# Mutating a nanobody against a penicillin-binding C-terminal domain

The starting design is a 115-residue nanobody that lies against the target's β-strands and neighbouring loops, using its framework as well as its CDRs. The target is a penicillin-binding C-terminal domain-containing protein from a Verrucomicrobiota bacterium. All structures and binding effects here are computed, and none were measured in an experiment.

Target sequence: MPRKLPPPFLPGTAAEFVARSGNVPRITSPSSEREILLTSANTIPLQAKADADVREIYWFAGKTFIGKGPPQEVVSWKASAGQYELIALDDHGRSASSAITVQ

Starting nanobody: QVQLQESGGGLVQAGGSLRLSCAVSGISVTDLHMYWYRQAPGKQRELVAIIFDDGSTDYADSAKGRFTISRDNTKNTVYLQMDNLKPEDTAVYYCNALDFIDGYWGQGTQVTVSS

The predicted pose of the binder on its target:
């Protein structure tokens, strides 16, 4: 058995389970294809699109919790310059990630 | 190897209480954000509670005021205390660790609340 199991109830059918349980959040801010320059407020707006069954998005930079809010609501991230794995996790356990560079 | 093992589920009458346990091996619970999810038959998995690595907590609306997530760092164990249980709390309850993007999941523990 793999150390990491697929989502509950569907070991060995994780792809089918994910497809039937809905879409992962889609990170719409910041863009994953650009370096991000800090504003004068030293914050980066975080925003994700999600399926209608999502009530909360939890945001992480690597292992660090940033904040939470409903889909489409902006969560402000006070970031330092660096490279990060930005993670958006919904309240159904679906996640998406984006590698970003902050300058 | 990180492993999660849930226990403490069972059959309980409405209004009753249960405490679920999630024993963690292979990593300290203080290095993880730890989650309880549940999935009822025919329903999507839903978040119930979070305990962050710094010990702060968050709850789904359905759990606020009735459920309490906690941990015992010396036993490397996360708990979910469930009070004033209702039939709609009937589900398989899972613990999970987010700090691994693919996630580590336990096998689940069944909670059944009879009216």
């Amino acid at each position: 058995m793999p150390r990491k199991l697929p989502p509950p109830f569907l070991p060995g059918t994780a792809a089918e389970f994910v497809a039937r349980s809905g879409n992962v959040p889609r990170i719409t801010s910041p863009s994953s294809e650009r370096e991000i320059l800090l504003t004068s407020a030293n914050t980066i707006p975080l925003q994700a699109k999600a399926d209608a069954d999502v009530r909360e998005i939890y945001w992480f930079a690597g292992k660090t919790f940033i904040g939470k809010g409903p889909p489409q609501e902006v969560v402000s991230w006070k970031a330092s310059a660096g490279q990060y794995e930005l993670i958006a996790l919904d309240d159904h356990g679906r996640s998406a990630s984006s590698a970003i560079t902050v300058q | 190897q990180v492993q999660l093992q849930e226990s403490g589920g069972g059959l309980v009458q409405a209004g009753g209480s249960l405490r679920l346990s999630c024993a963690v091996s292979g990593i300290s619970v203080t290095d993880l954000h730890m989650y309880w999810y549940r999935q009822a038959p025919g329903k999507q998995r839903e978040l119930v509670a979070i305990i962050f690595d710094d010990g702060s907590t968050d709850y789904a609306d359905s759990a606020k005021g009735r459920f309490t997530i906690s941990r015992d760092n010396t036993k490397n164990t996360v708990y979910l205390q469930m009070d004033n249980l209702k039939p709609e709390d009937t589900a398989v309850y899972y613990c999970n660790a987010l700090d691994f993007i693919d996630g580590y999941w336990g096998q689940g523990t069944q909670v059944t609340v009879s009216s």

Numbering runs sequentially along each chain, without an antibody numbering scheme.

In CDR1, H33 rests on target F60 and hydrogen-bonds to the backbone of target K63, while Y35 meets target L89. In CDR2, I50 and F52 lie against target Y58 and F65, respectively, and D58 makes a hydrogen bond to target Y58 and a salt bridge to target K68. CDR3 brings L98 to target F60 and Y104 to the target's N-terminus. Framework residues Y37, R45 and L47 hold the target's D91–G93 loop.

Each step is made from, and compared with, the reference: the best design so far, initially this one.

## Step 1: I50W

The predicted effect of this CDR2 mutation is strongly negative. I50 sits against target Y58, but with tryptophan there the complex cannot be modelled reliably, so there are no new contacts to interpret. The indole may simply be too large for the space. I50 stays.

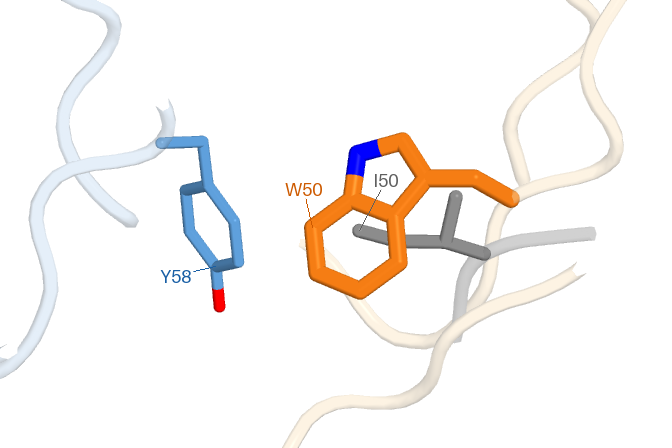
I50W beside target Y58, with the old side chain in gray, the new one in orange and target residues in blue. Dashes in these pictures mark polar contacts in a single prediction; a bond that most other predictions lack is treated as absent in the text.

## Step 2: D53L

With leucine at this CDR2 position, the nanobody is expected to be a stronger binder. The aspartate has no lasting contact, whereas leucine leans on target K63, plausibly using the hydrocarbon part of the lysine. The nanobody also repositions, bringing Y37 against target H92 and F52 against target F60, so some of the benefit may be indirect. This becomes the reference.

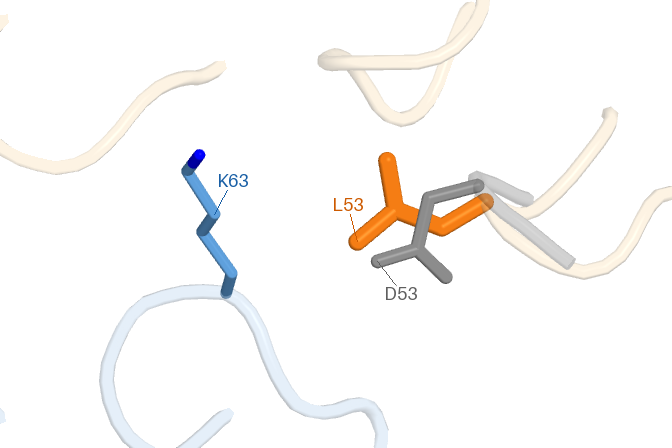
D53L next to target K63.

## Step 3: D58T

This CDR2 variant is expected to be a weaker binder. Threonine hydrogen-bonds to target K68, but lacks the aspartate's salt bridge and its hydrogen bond to target Y58. As the nanobody moves, Q44 reaches target V18 and H92, while Y37 leaves target H92 and F52 leaves target Y58. A short neutral side chain seems a poor substitute for the carboxylate, and D58 is kept.

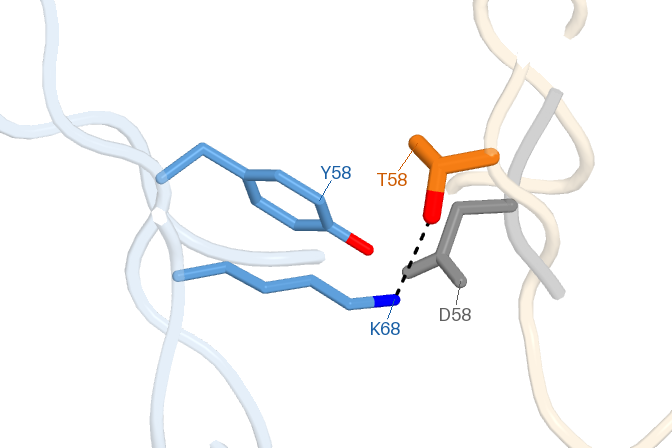
D58T with target Y58 and K68.

## Step 4: L53Y

Putting tyrosine at position 53 has a negative predicted effect. Like leucine, it lies against target K63, so the contacts alone don't explain the difference. The binding orientation changes, perhaps to accommodate the larger, rigid ring. Leucine remains.

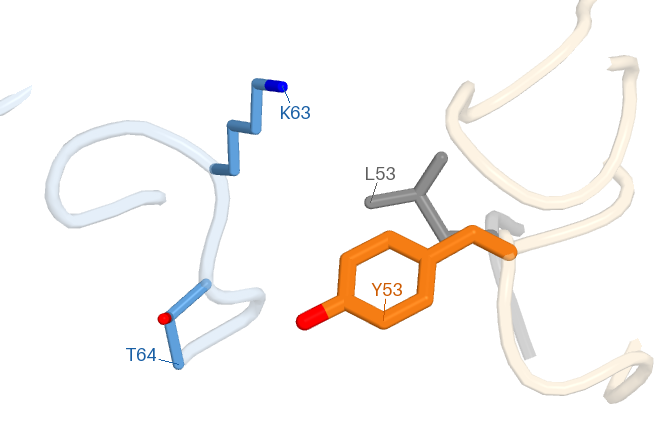
L53Y near target K63 and T64.

## Step 5: F52L and Y104N

Together, these CDR2 and CDR3 mutations are expected to give a much weaker binder. F52 spans target Y58, F60 and F65, and leucine no longer reaches Y58. Y104 lies against target K4, whereas asparagine only brushes target L5.

In the altered arrangement, Y37 loses target H92 and G93, and D58 fits less closely against target K68. New contacts from Q44 to target D53 and from L98 to target L89 apparently don't compensate. Either lost ring could be responsible, and both mutations are dropped.

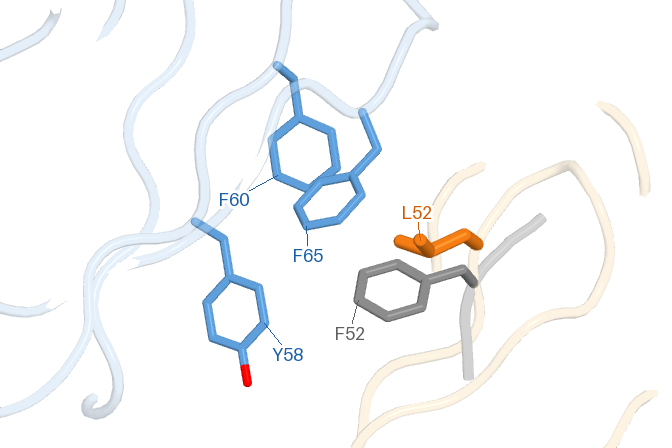
F52L among target Y58, F60 and F65.

## Step 6: I50V and D58N

For this CDR2 pair, the predicted effect is large and negative. Valine, a carbon shorter than isoleucine, only grazes target Y58. Asparagine keeps the hydrogen bond to that tyrosine and stays against target K68, but has no charge for a salt bridge.

The nanobody resettles, with Q39 meeting target F9, F100 meeting target I87 and D102 pairing with target K4. The lost packing and lost charge are both plausible causes, and this step can't separate them. The reference is unchanged.

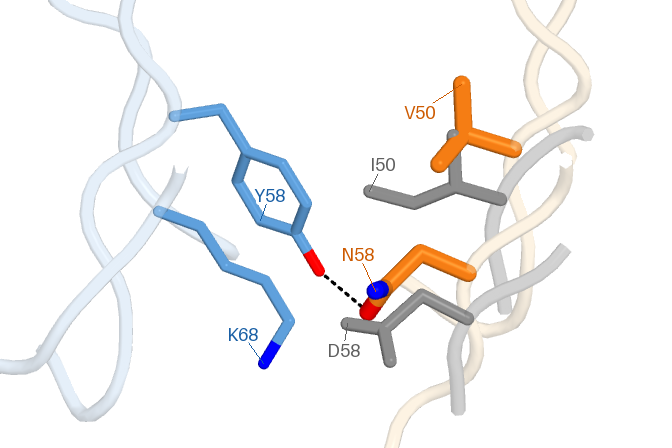
I50V and D58N beside target Y58 and K68.

## Step 7: F52V

Valine at position 52 is expected to make a far weaker binder. It retains target F65 but gives up target Y58 and F60, and the nanobody moves. Since this mutation comes alone, it is better evidence than step 5 that the aromatic patch needs a broad side chain. F52 stays.

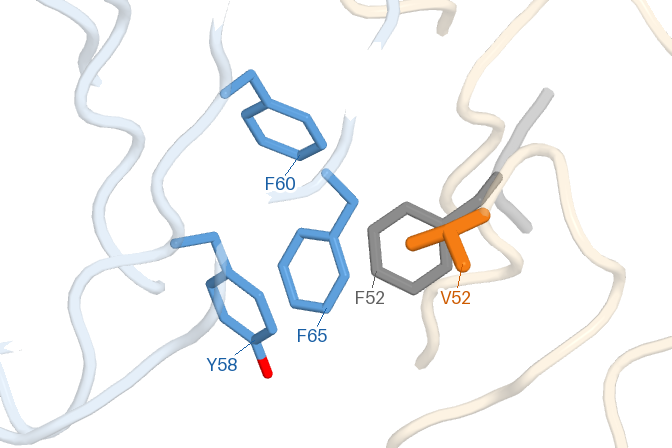
F52V with target Y58, F60 and F65.

## Step 8: Y35F and I101R

The predicted effect of these CDR1 and CDR3 mutations is strongly positive. Position 35 contacts target L89 before and after, and neither isoleucine nor arginine at 101 engages the target consistently. The nanobody's placement changes, but the contacts offer no clear explanation.

Removing a hydroxyl beside a nonpolar surface could help, as could replacing a possibly exposed isoleucine with a charged residue. Neither mutation is tested alone, so neither can take the credit. Both enter the reference.

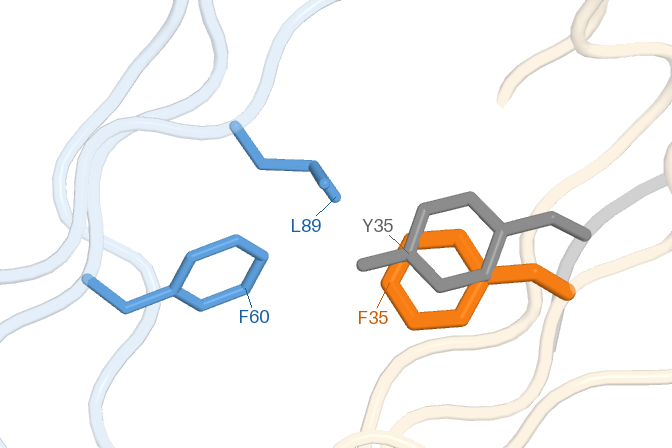
Y35F near target F60 and L89.

## Step 9: L98F

The predicted effect of this CDR3 mutation is roughly neutral. Phenylalanine keeps leucine's contact with target F60 and extends to target I87. The site seems to have room for a ring, although the added contact brings no clear benefit. The reference keeps L98.

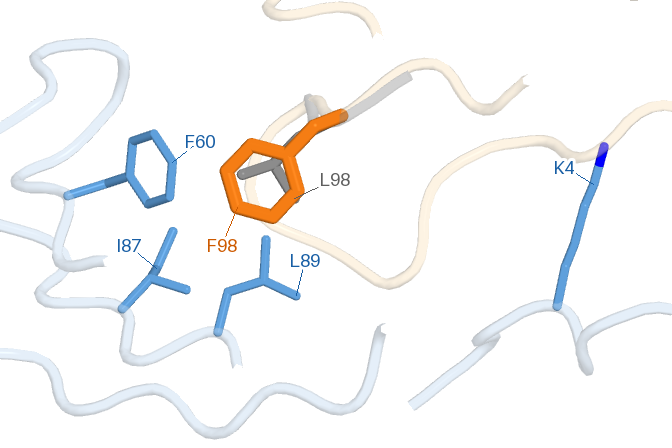
L98F with target K4, F60, I87 and L89.

## Step 10: D58L

Leucine at binder position 58 is expected to give a much weaker binder. It lies against target Y58 and K68 but can form neither the hydrogen bond nor the salt bridge, even though F35 gains a contact with target F60. Nonpolar contact probably can't pay for leaving the target's hydroxyl and ammonium groups without their partner. The mutation is discarded.

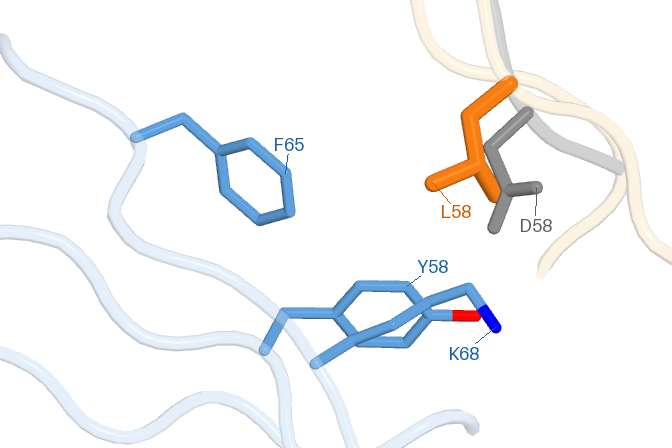
D58L beside target Y58, F65 and K68.

## Step 11: D31N

This CDR1 variant is expected to bind about as well as the reference. Both aspartate and asparagine only skim target K63, which suggests that the charge matters little at this edge. A salt bridge appears between binder D61 and target R55 without a noticeable payoff. D31 is retained.

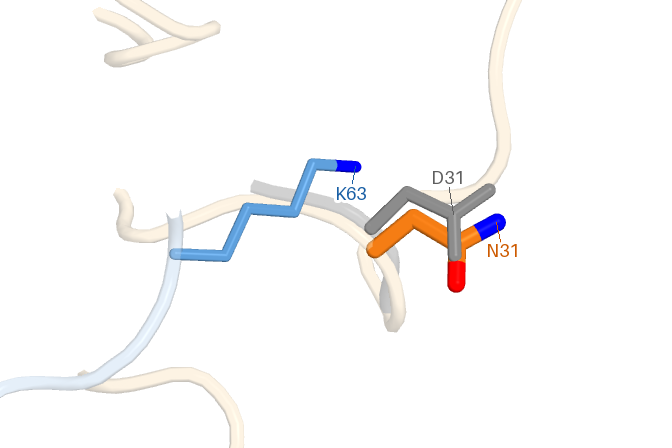
D31N near target K63.

## Step 12: H33Q and D102Q

Changing these CDR1 and CDR3 residues has a negative predicted effect. Q33 reproduces histidine's contact with target F60 and its hydrogen bond to the backbone of target K63. Q102 loses the aspartate's faint contact with target K4.

The nanobody shifts, and Q44 trades its hydrogen bond to target R94 for contacts with target D53 and H92. The cost could come from the lost ring, the lost charge or the rearrangement. Neither mutation is kept.

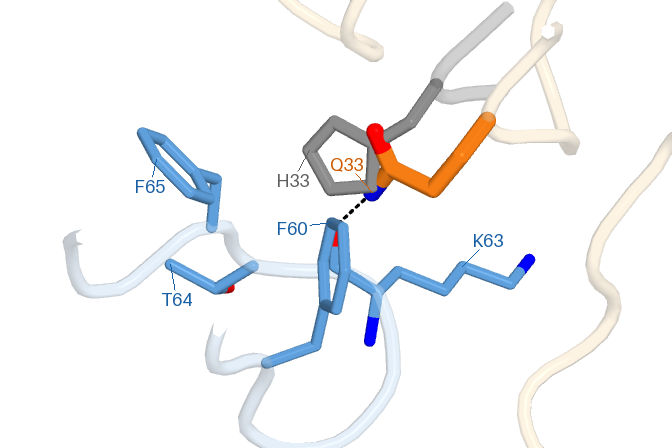
H33Q with target F60, K63, T64 and F65.

## Step 13: D58Q

With glutamine at binder position 58, the design is expected to be a weaker binder. Glutamine touches and hydrogen-bonds to target K68, but the salt bridge and the bond to target Y58 are gone. Every replacement tried here removes the negative charge and fares worse, suggesting that polarity alone isn't enough. D58 stays.

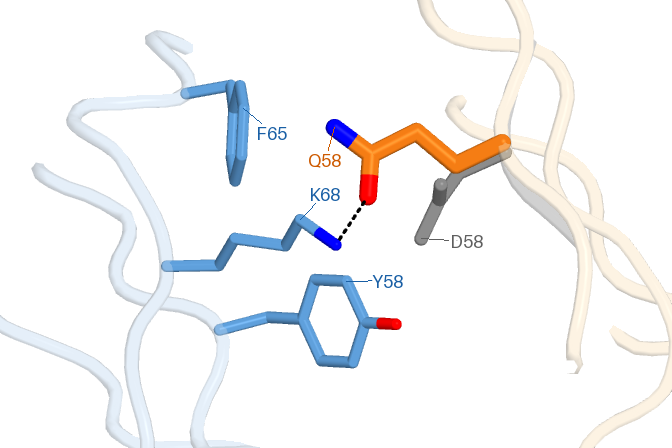
D58Q alongside target Y58, F65 and K68.

## Step 14: G103F

The predicted effect of this CDR3 mutation is positive. Glycine makes only glancing contact with target K4, while phenylalanine covers target I87, L89 and S95 on the strand surface. Nearby, F35 gains target F60 and L98 gains target I87. Q44 meets target H92 and loses its hydrogen bond to target R94.

The ring likely buries an underused, mostly nonpolar patch and joins its neighbours in a more continuous hydrophobic cluster. This is the new reference.

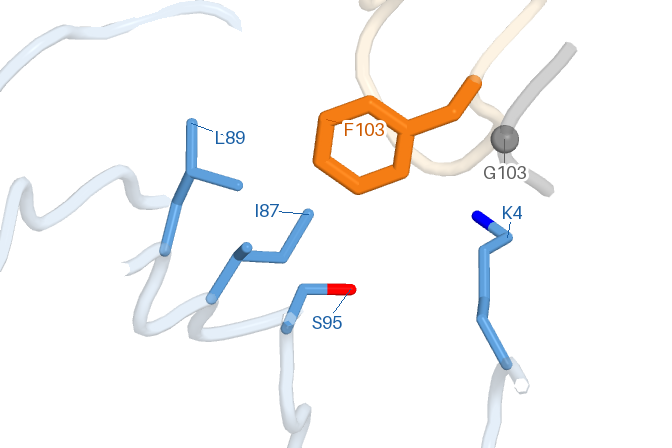
G103F with target K4, I87, L89 and S95.

## Step 15: L98V

Shortening residue 98 to valine is expected to make a far weaker binder. Leucine bridges target F60 and I87, but valine holds neither, and F35 also loses target F60. Given that phenylalanine is tolerated in step 9, the position appears to need reach as well as hydrophobicity. L98 is kept.

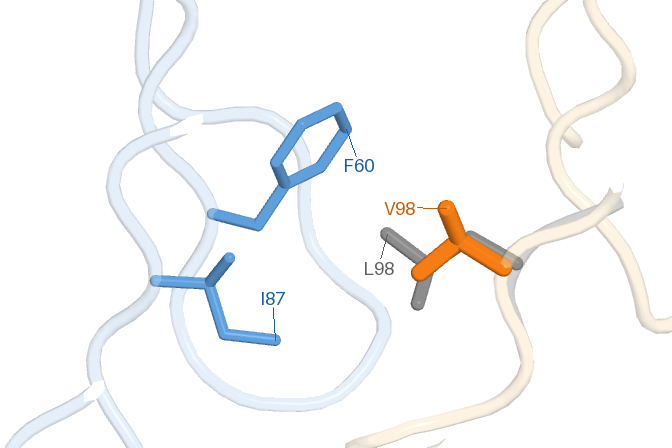
L98V beside target F60 and I87.

## Step 16: F100L

This CDR3 mutation has essentially no predicted effect. Leucine preserves phenylalanine's contact with target G62 and adds target K63. An aromatic ring seems unnecessary here, but with no clear gain the reference keeps F100.

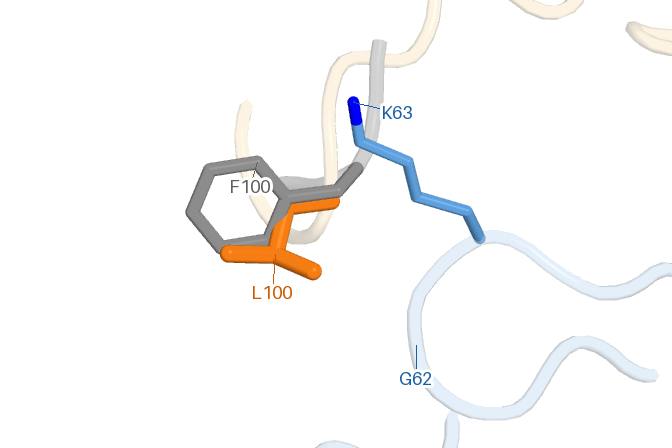
F100L near target G62 and K63.

## Step 17: L98I and F103S

The nanobody carrying both CDR3 mutations is expected to be a weaker binder. Isoleucine gives up target F60 and I87 and only grazes target L89, while serine loses the ring's contacts with target I87, L89 and S95. The nanobody shifts, separating F35 from target F60 and Q44 from target H92.

Both mutations plausibly thin the same hydrophobic cluster, though their shares are unknown. Neither is carried forward.

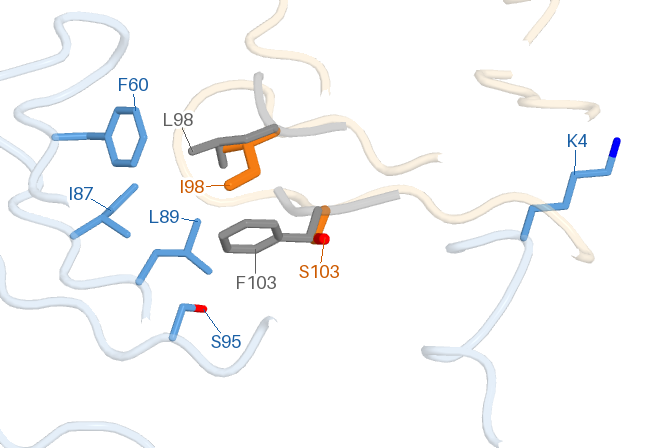
L98I and F103S with target K4, F60, I87, L89 and S95.

## The resulting design

The best design overall comes from step 14 and carries Y35F, D53L, I101R and G103F. It is expected to be a much stronger binder than the starting nanobody, and its interface is modelled with confidence.

Final nanobody: QVQLQESGGGLVQAGGSLRLSCAVSGISVTDLHMFWYRQAPGKQRELVAIIFLDGSTDYADSAKGRFTISRDNTKNTVYLQMDNLKPEDTAVYYCNALDFRDFYWGQGTQVTVSS

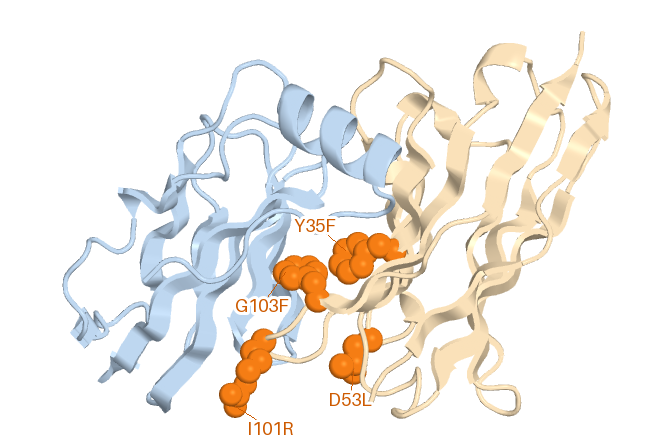
The whole final complex, with the target in pale blue, the nanobody in pale orange and side chains that differ from the start as orange spheres.

## What this target wants from a binder

The predictions favor broad nonpolar coverage of the target's strands. F52 spans target Y58, F60 and F65, with I50 alongside on target Y58. F35, L98 and F103 cover the surface formed by target F60, I87, L89 and S95. Position 98 accepts leucine or phenylalanine, and 103 benefits from a ring. F35 is supported only in combination with R101.

Around this core, the predictions favor aspartate at binder position 58, where it pairs with target K68 and hydrogen-bonds to target Y58, and leucine at 53 against target K63. H33 and D102, which forms a salt bridge with target K4 in the final model, are worth keeping, though they were only changed together. Framework Y37, R45 and L47 hold the target's D91–G93 loop, partly through backbone hydrogen bonds, but were never mutated. Positions 31 and 100 tolerate the conservative changes tried.

The predictions argue against tryptophan at 50, tyrosine in place of L53, smaller side chains at 52, β-branched ones at 98, and neutral replacements for D58, especially a hydrophobic one.